The target is interleukin 22.

Target sequence: MAALQKSVGSPLRDTLAAGCLLVMVLCAQRGAAAPITSHCRLNESDFQEPYIFNHTFTLAQKASLADNITDVRLIGNKLFHGIHQVTKRCYVLKQVLNFILEEVLFPQSDKFHPYMEKVVPFFSRLSKKLSQCHVESDNQHIQRNVQNLKNTVKKLGESGEIKVIGELNLLFTTLKRECAQVDQGWKMGY

Starting minibinder sequence: NEELALMRQRFQRFVRETEEFFEELEEELDDDDDEEEEELREEAQFMRQESQNFSRMIEEELQ

A model of the two together, with the target as the first chain:
């Protein structure tokens, strides 16, 4: 993520340092490991929208201030328990992203202004880019892991929705790691 | 006051949980010696540093 992340607030030096680091990493090149497999992949450039890192992290931080649940974390390595293939790991995230969009982000889109206005369309675009992401066979771990997350969020009600929003920084990071082609994807132009 | 203390406590929890997530992510990548994993490790370290910079900036504003 070299995409700029302009800081909230305006300290020039802090903004510039974050932007410079952002440019370096977002420009880091990914290989073309599977650019022709059009199903369970995103491009590094999909995460390089201006300020989206900072908007997403600010939104998550603000929601976490309203989060009174201290013993639950939704996004983490347990989501991938028993799932080792990269394509299947990205497919898990597609399922989680779609659930979060439908059940949390779209219904809450008029809250946490102005950050929701930038972040919800961003995640919606990622969901659309993953629309052809399918796996060849059912995996009981995939269905179980996704359902466990859904059940946890639903059990917590409105508090679960706030916790989901408070973890969007983790969702952003995990989507980039598991779905973005970091390797040779952008080098395909040669 | 109590409101400020709660807000600071929840912010510190956010920072801690985010750091724990990155620590878990980096440990998973450290188990492999593949060159592709090295690029992923560097990306994770950069994102971790960006998250730390963001948190430090917010913490200074709360002072």

All structures and binding effects described here come from computational prediction, not from laboratory measurement.

## Candidate 1: positions 39 and 54

Mutating the binder from E to P at position 39 and F to L at position 54 leaves predicted binding about the same. Both sit in helix 2, and position 39 has no stable target contact in either form. F54 lies against target F57, T58 and Q61, while the smaller leucine meets target N54 and F57. Binder R13 also stops packing against target D67. The starting design remains the reference, meaning the best design so far and the one that receives the next mutations.

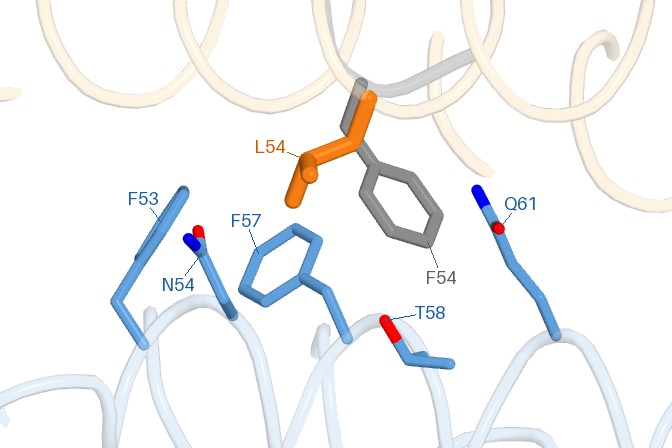
F to L at position 54, with the old side chain in gray, the new one in orange and target residues including N54, F57 and Q61 in blue. In every panel, a dashed line is a polar contact in that particular model; the text goes by what most predictions agree on, which may be fewer bonds.

## Candidate 2: positions 57 and 61

With M to A at position 57 and E to L at position 61, predicted binding is much weaker. Neither helix 2 residue steadily touches the target in the reference, and the candidate cannot be placed reliably, so contacts do not explain the loss. Both mutations are dropped.

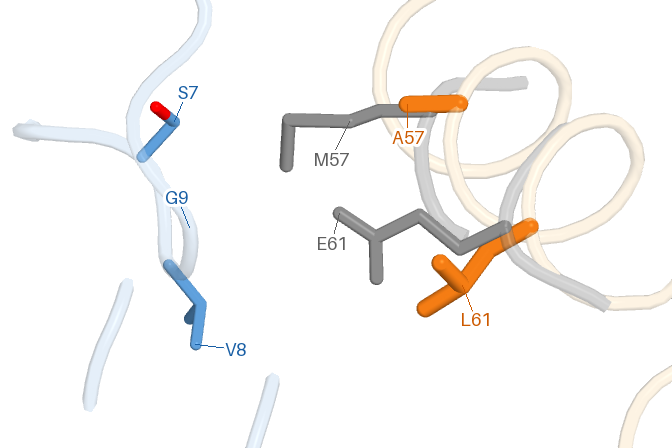
M to A at position 57 and E to L at position 61, overlaid on the reference pose near target S7, V8 and G9.

## Candidate 3: position 47

M to L at position 47 is disfavored by the calculation. In the reference, this helix 2 methionine rests against target F172, T173 and K176. Branched leucine may fit there less easily in this version of the binder, but its placement is too uncertain to tell. M47 stays.

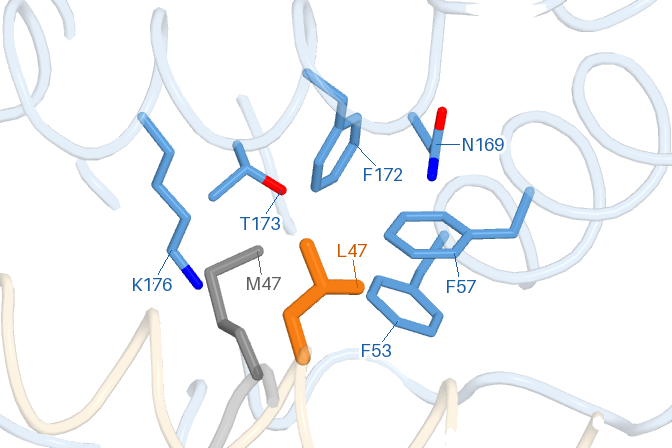
M to L at position 47, overlaid on the reference pose with target F53, F172, T173 and K176.

## Candidate 4: positions 50 and 54

Combining E to R at position 50 with F to L at position 54 is expected to reduce affinity sharply. Binder E50 normally leans on target F53, and binder F54 on target F57, T58 and Q61; the candidate has no dependable binding geometry. Since L54 is tolerated in candidate 1, the charge reversal at position 50 is the likelier cause, though it is not tested alone. The reference is unchanged.

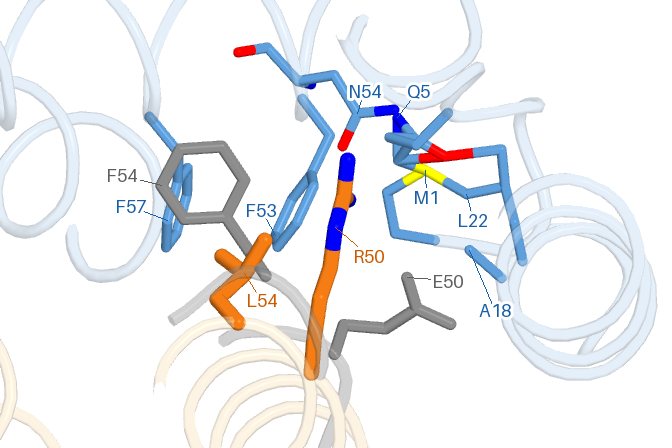
E to R at position 50 and F to L at position 54, overlaid on the reference pose with target F53, N54 and F57.

## Candidate 5: position 28

Predicted binding is weaker with E to D at position 28. This helix 1 glutamate forms salt bridges with target R89 and R177. Aspartate keeps the charge but is one methylene shorter, so it may struggle to reach both arginines. The modelled complex is too uncertain to confirm that, and E28 is retained.

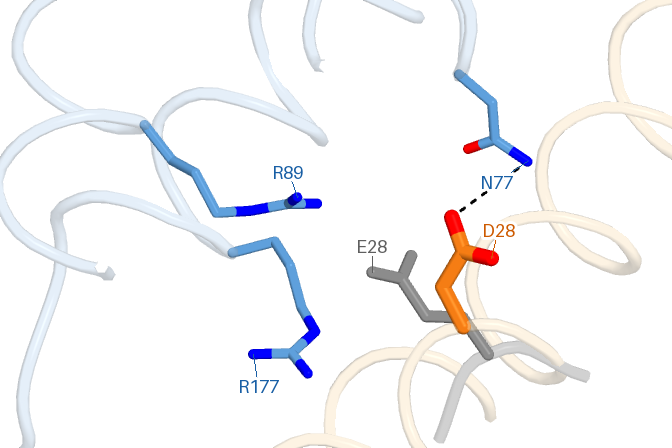
E to D at position 28, with target N77, R89 and R177.

## Candidate 6: position 39

E to S at position 39 is inferior by the score and is discarded. Binder E39 has no lasting target contact, and the candidate yields no trustworthy pose. Serine's modest helix propensity is a tempting explanation, but proline is tolerated here in candidate 1, so the cause remains unclear.

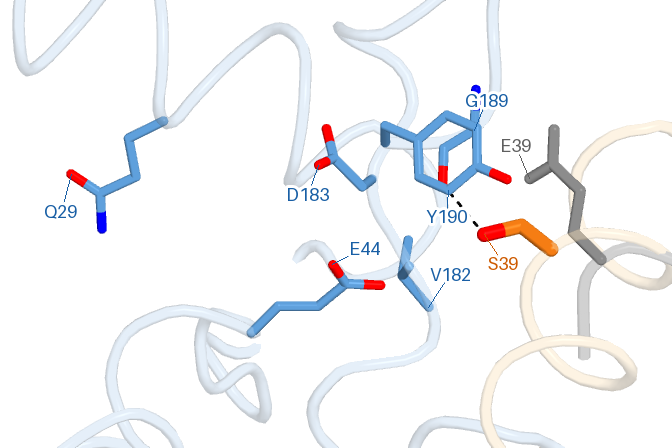
E to S at position 39, with target residues including E44, V182 and D183.

## Candidate 7: positions 14 and 49

F to R at position 14 together with Q to S at position 49 is strongly disfavored by the calculation. F14, in helix 1, nestles among target A60, Q61, S64 and N169, whereas Q49, in helix 2, makes no consistent contact. The new complex is uncertain, but putting a charge where an aromatic ring packs is plausibly costly. The two effects cannot be separated, and neither mutation is kept.

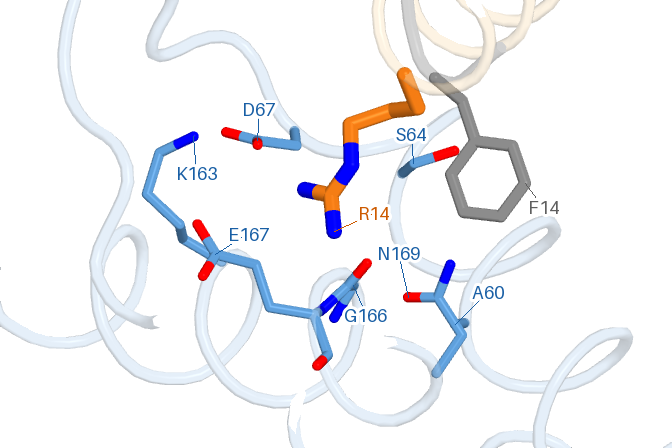
F to R at position 14, overlaid on the reference pose with target A60, S64, D67 and N169.

## Candidate 8: position 20

E to I at position 20 is expected to reduce affinity. This helix 1 glutamate only grazes target R73, and the candidate's contacts cannot be read with confidence. Isoleucine might give up a loose electrostatic attraction while exposing hydrophobic surface at the interface edge. E20 remains.

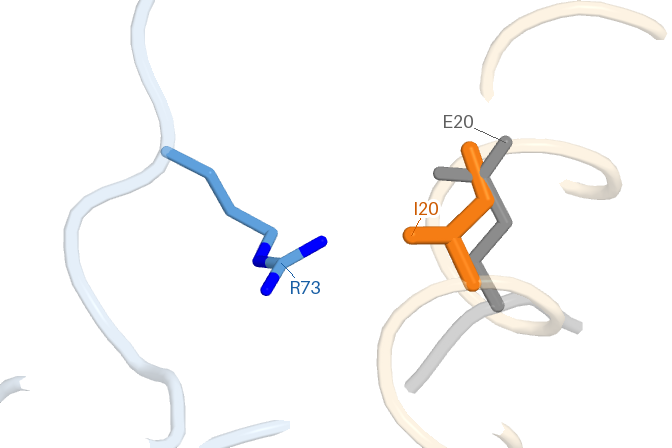
E to I at position 20, beside target R73.

## Candidate 9: position 40

With L to K at position 40, predicted binding is stronger. The helix 2 leucine has no steady partner on the target, while lysine just brushes target R177. Elsewhere, binder F54 loses contact with target Q61. A faint contact between two positive residues does not explain the gain, although lysine may suit a partly exposed site better than leucine. This candidate becomes the reference.

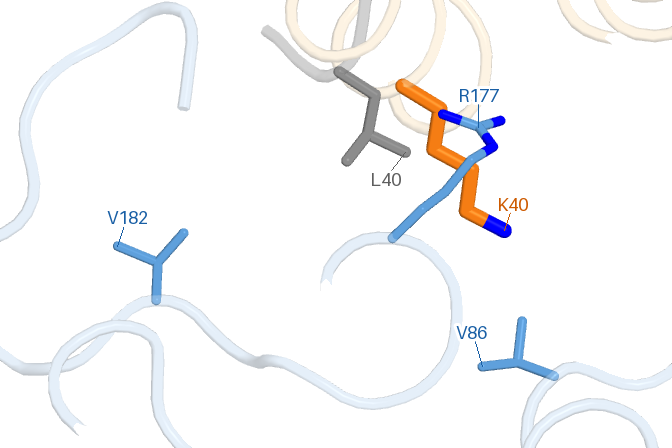
L to K at position 40, with target V86, R177 and V182.

## Candidate 10: position 47

M to L at position 47, now alongside K40, is about level with the reference by the score. Leucine settles against target F53, in place of methionine's contacts with target F172, T173 and K176, apparently an even trade. The same mutation is disfavored in candidate 3, so its effect seems to depend on the surrounding sequence. The reference keeps M47.

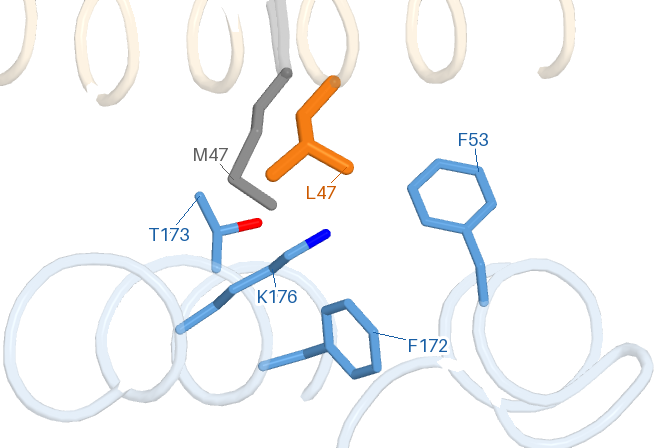
M to L at position 47, with target F53, F172, T173 and K176.

## Candidate 11: position 43

E to R at position 43 is expected to enhance affinity. The helix 2 glutamate sits close to the like charge of target E44. Arginine instead forms a salt bridge with that residue, donates a hydrogen bond to the backbone of target K176 and lies against target V182. Relief of charge repulsion is a likely contributor. Binder F54 also regains target Q61, while binder M47 loses target F172. R43 joins K40 in the new reference.

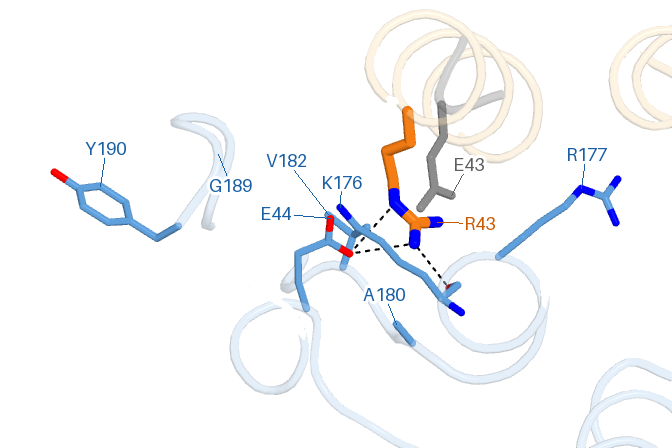
E to R at position 43, with target residues including E44, K176 and V182.

## Candidate 12: position 50

E to V at position 50 makes predicted binding far weaker. Binder E50 packs against target F53, and no reliable arrangement emerges with valine. A short, beta-branched side chain may lack the reach and also suits a helix less well. Given the loss in candidate 4, which carries the long arginine here, the negative charge may matter too. E50 stays.

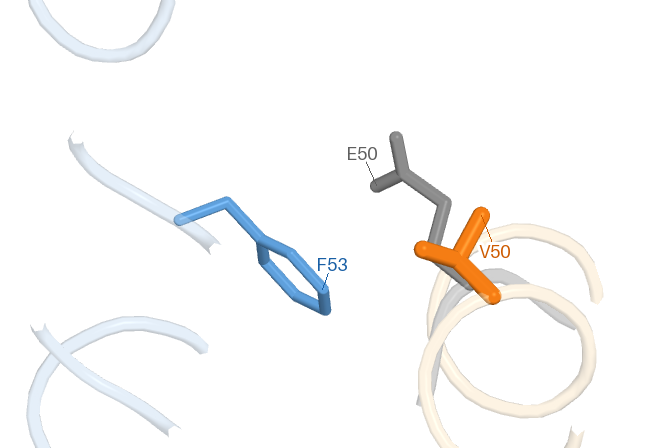
E to V at position 50, beside target F53.

## Candidate 13: positions 43 and 54

The pairing of R to H at position 43 and F to L at position 54 is favored by the calculation. Histidine gives up arginine's salt bridge and hydrogen bond and rests against target K176 and R177, still avoiding a negative charge near target E44. Leucine keeps target F53 and F57 but exchanges target T58 and Q61 for N54.

Packing shifts elsewhere too: binder F14 gains target F57, binder K40 gains target R177, and binder M47 moves from target K176 to F53. Neither mutation is tested alone, so the credit belongs to the pair, and both enter the reference.

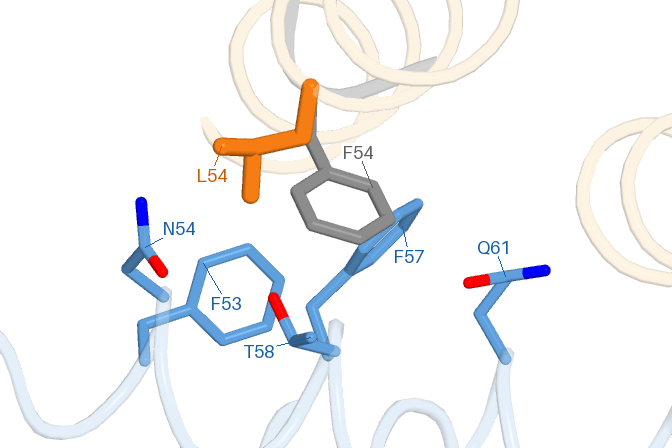
F to L at position 54, with target F53, N54, F57, T58 and Q61.

## Candidate 14: position 55

S to R at position 55 is far inferior by the score. The small helix 2 serine makes only glancing contact with target F57. A long, charged side chain could crowd the packing around that ring, though the candidate's pose is too doubtful to show it. S55 is retained.

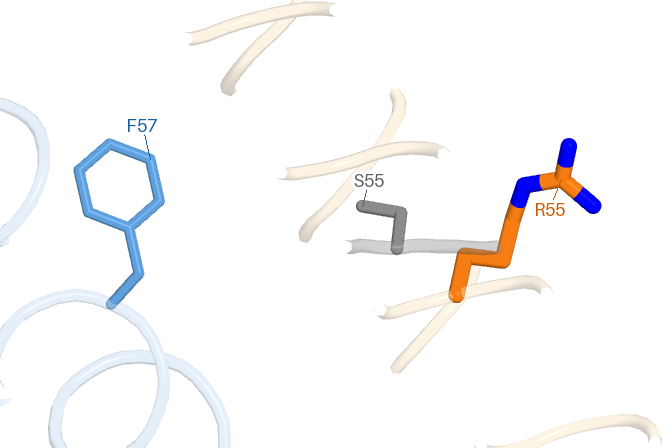
S to R at position 55, beside target F57.

## Candidate 15: positions 21 and 47

When F to W at position 21 accompanies M to L at position 47, predicted binding is much weaker. F21, in helix 1, contacts target G76, L170 and T173. Tryptophan keeps the latter two, adds target T174 and hydrogen bonds to the backbone of target I75. L47 holds target F53 and T173 but loses F172.

Packing also disappears between binder R13 and target D67, and between binder H43 and target R177. The larger ring may shift how the binder sits, but L47 has mixed results on its own and could share the blame. Neither is carried forward.

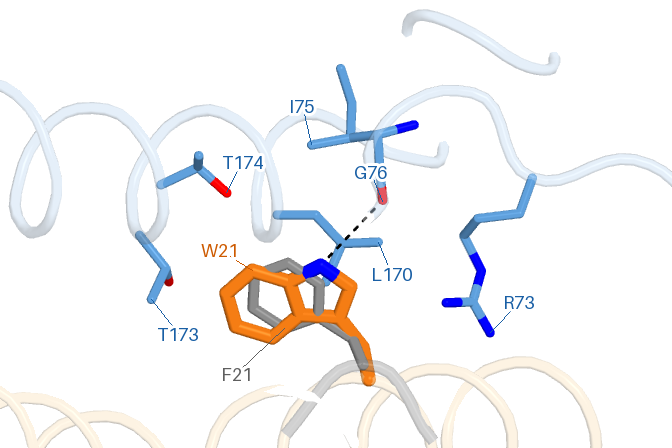
F to W at position 21, with target residues including I75, G76, L170 and T173.

## Candidate 16: positions 22 and 25

F to Y at position 22 plus L to Q at position 25, both in helix 1, is expected to reduce affinity greatly. Tyrosine preserves the packing against target T173 and adds a hydrogen bond to it, while glutamine touches target R177 as leucine does. However, binder K40 and H43 both lose their packing against R177, as does binder R13 against target D67. Added polarity may be unwelcome here, since one hydrogen bond need not repay the cost of stripping water from polar groups. The pair is dropped.

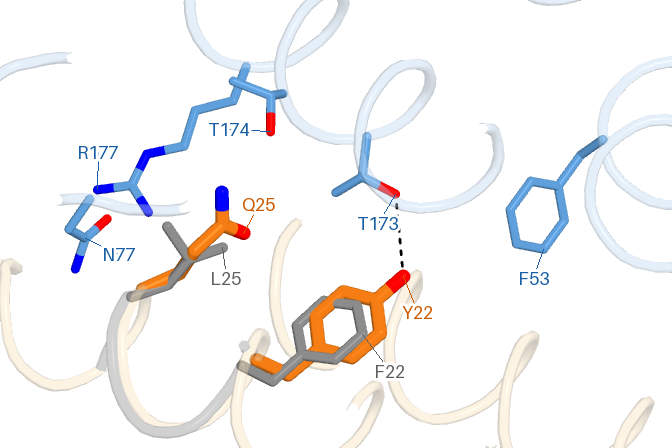
F to Y at position 22 and L to Q at position 25, with target residues including T173 and R177.

## The resulting design

Candidate 13 is the best overall, with far stronger predicted binding than the start and a confidently modelled interface. It carries L to K at position 40, E to H at position 43 and F to L at position 54.

Final sequence: NEELALMRQRFQRFVRETEEFFEELEEELDDDDDEEEEEKREHAQFMRQESQNLSRMIEEELQ

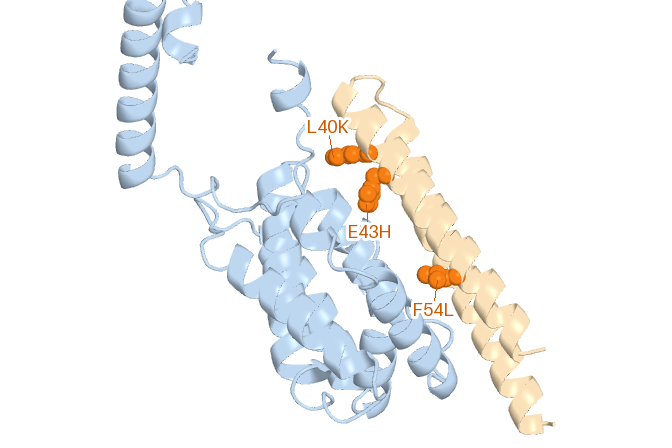
The whole final complex, with the target in pale blue, the binder in pale orange and side chains that differ from the start as orange spheres.

## What the predictions favor

On binder helix 1, the predictions favor a hydrophobic center: F14 against target F57, A60 and Q61, F21 and F22 around target T173, and L25 along target R177. Polar contacts complete this face. Binder R10 and R13 hydrogen bond to the target backbone, and binder T18 to target N169. Salt bridges join binder R13 to target D67, binder E24 to target R73, and binder E28 to target R89 and R177, where glutamate is preferred over aspartate.

On helix 2, binder M47, E50, S51, L54 and I58 cover the aromatic patch formed by target F53 and F57, with glutamate preferred at position 50 and a small serine alongside at 55. Near target K176 and R177, the calculation favors lysine at binder position 40 and a nonacidic residue at 43, either arginine or, together with L54, histidine.

The predictions argue against a negative charge near target E44, arginine at binder position 55 and valine at 50. Paired mutations also suggest avoiding charge at position 14, extra bulk at 21 and added polarity at 22 and 25, even where a new hydrogen bond appears. Binder positions with little or no target contact, such as 20 and 39, can still change predicted binding and should not be assumed free to vary.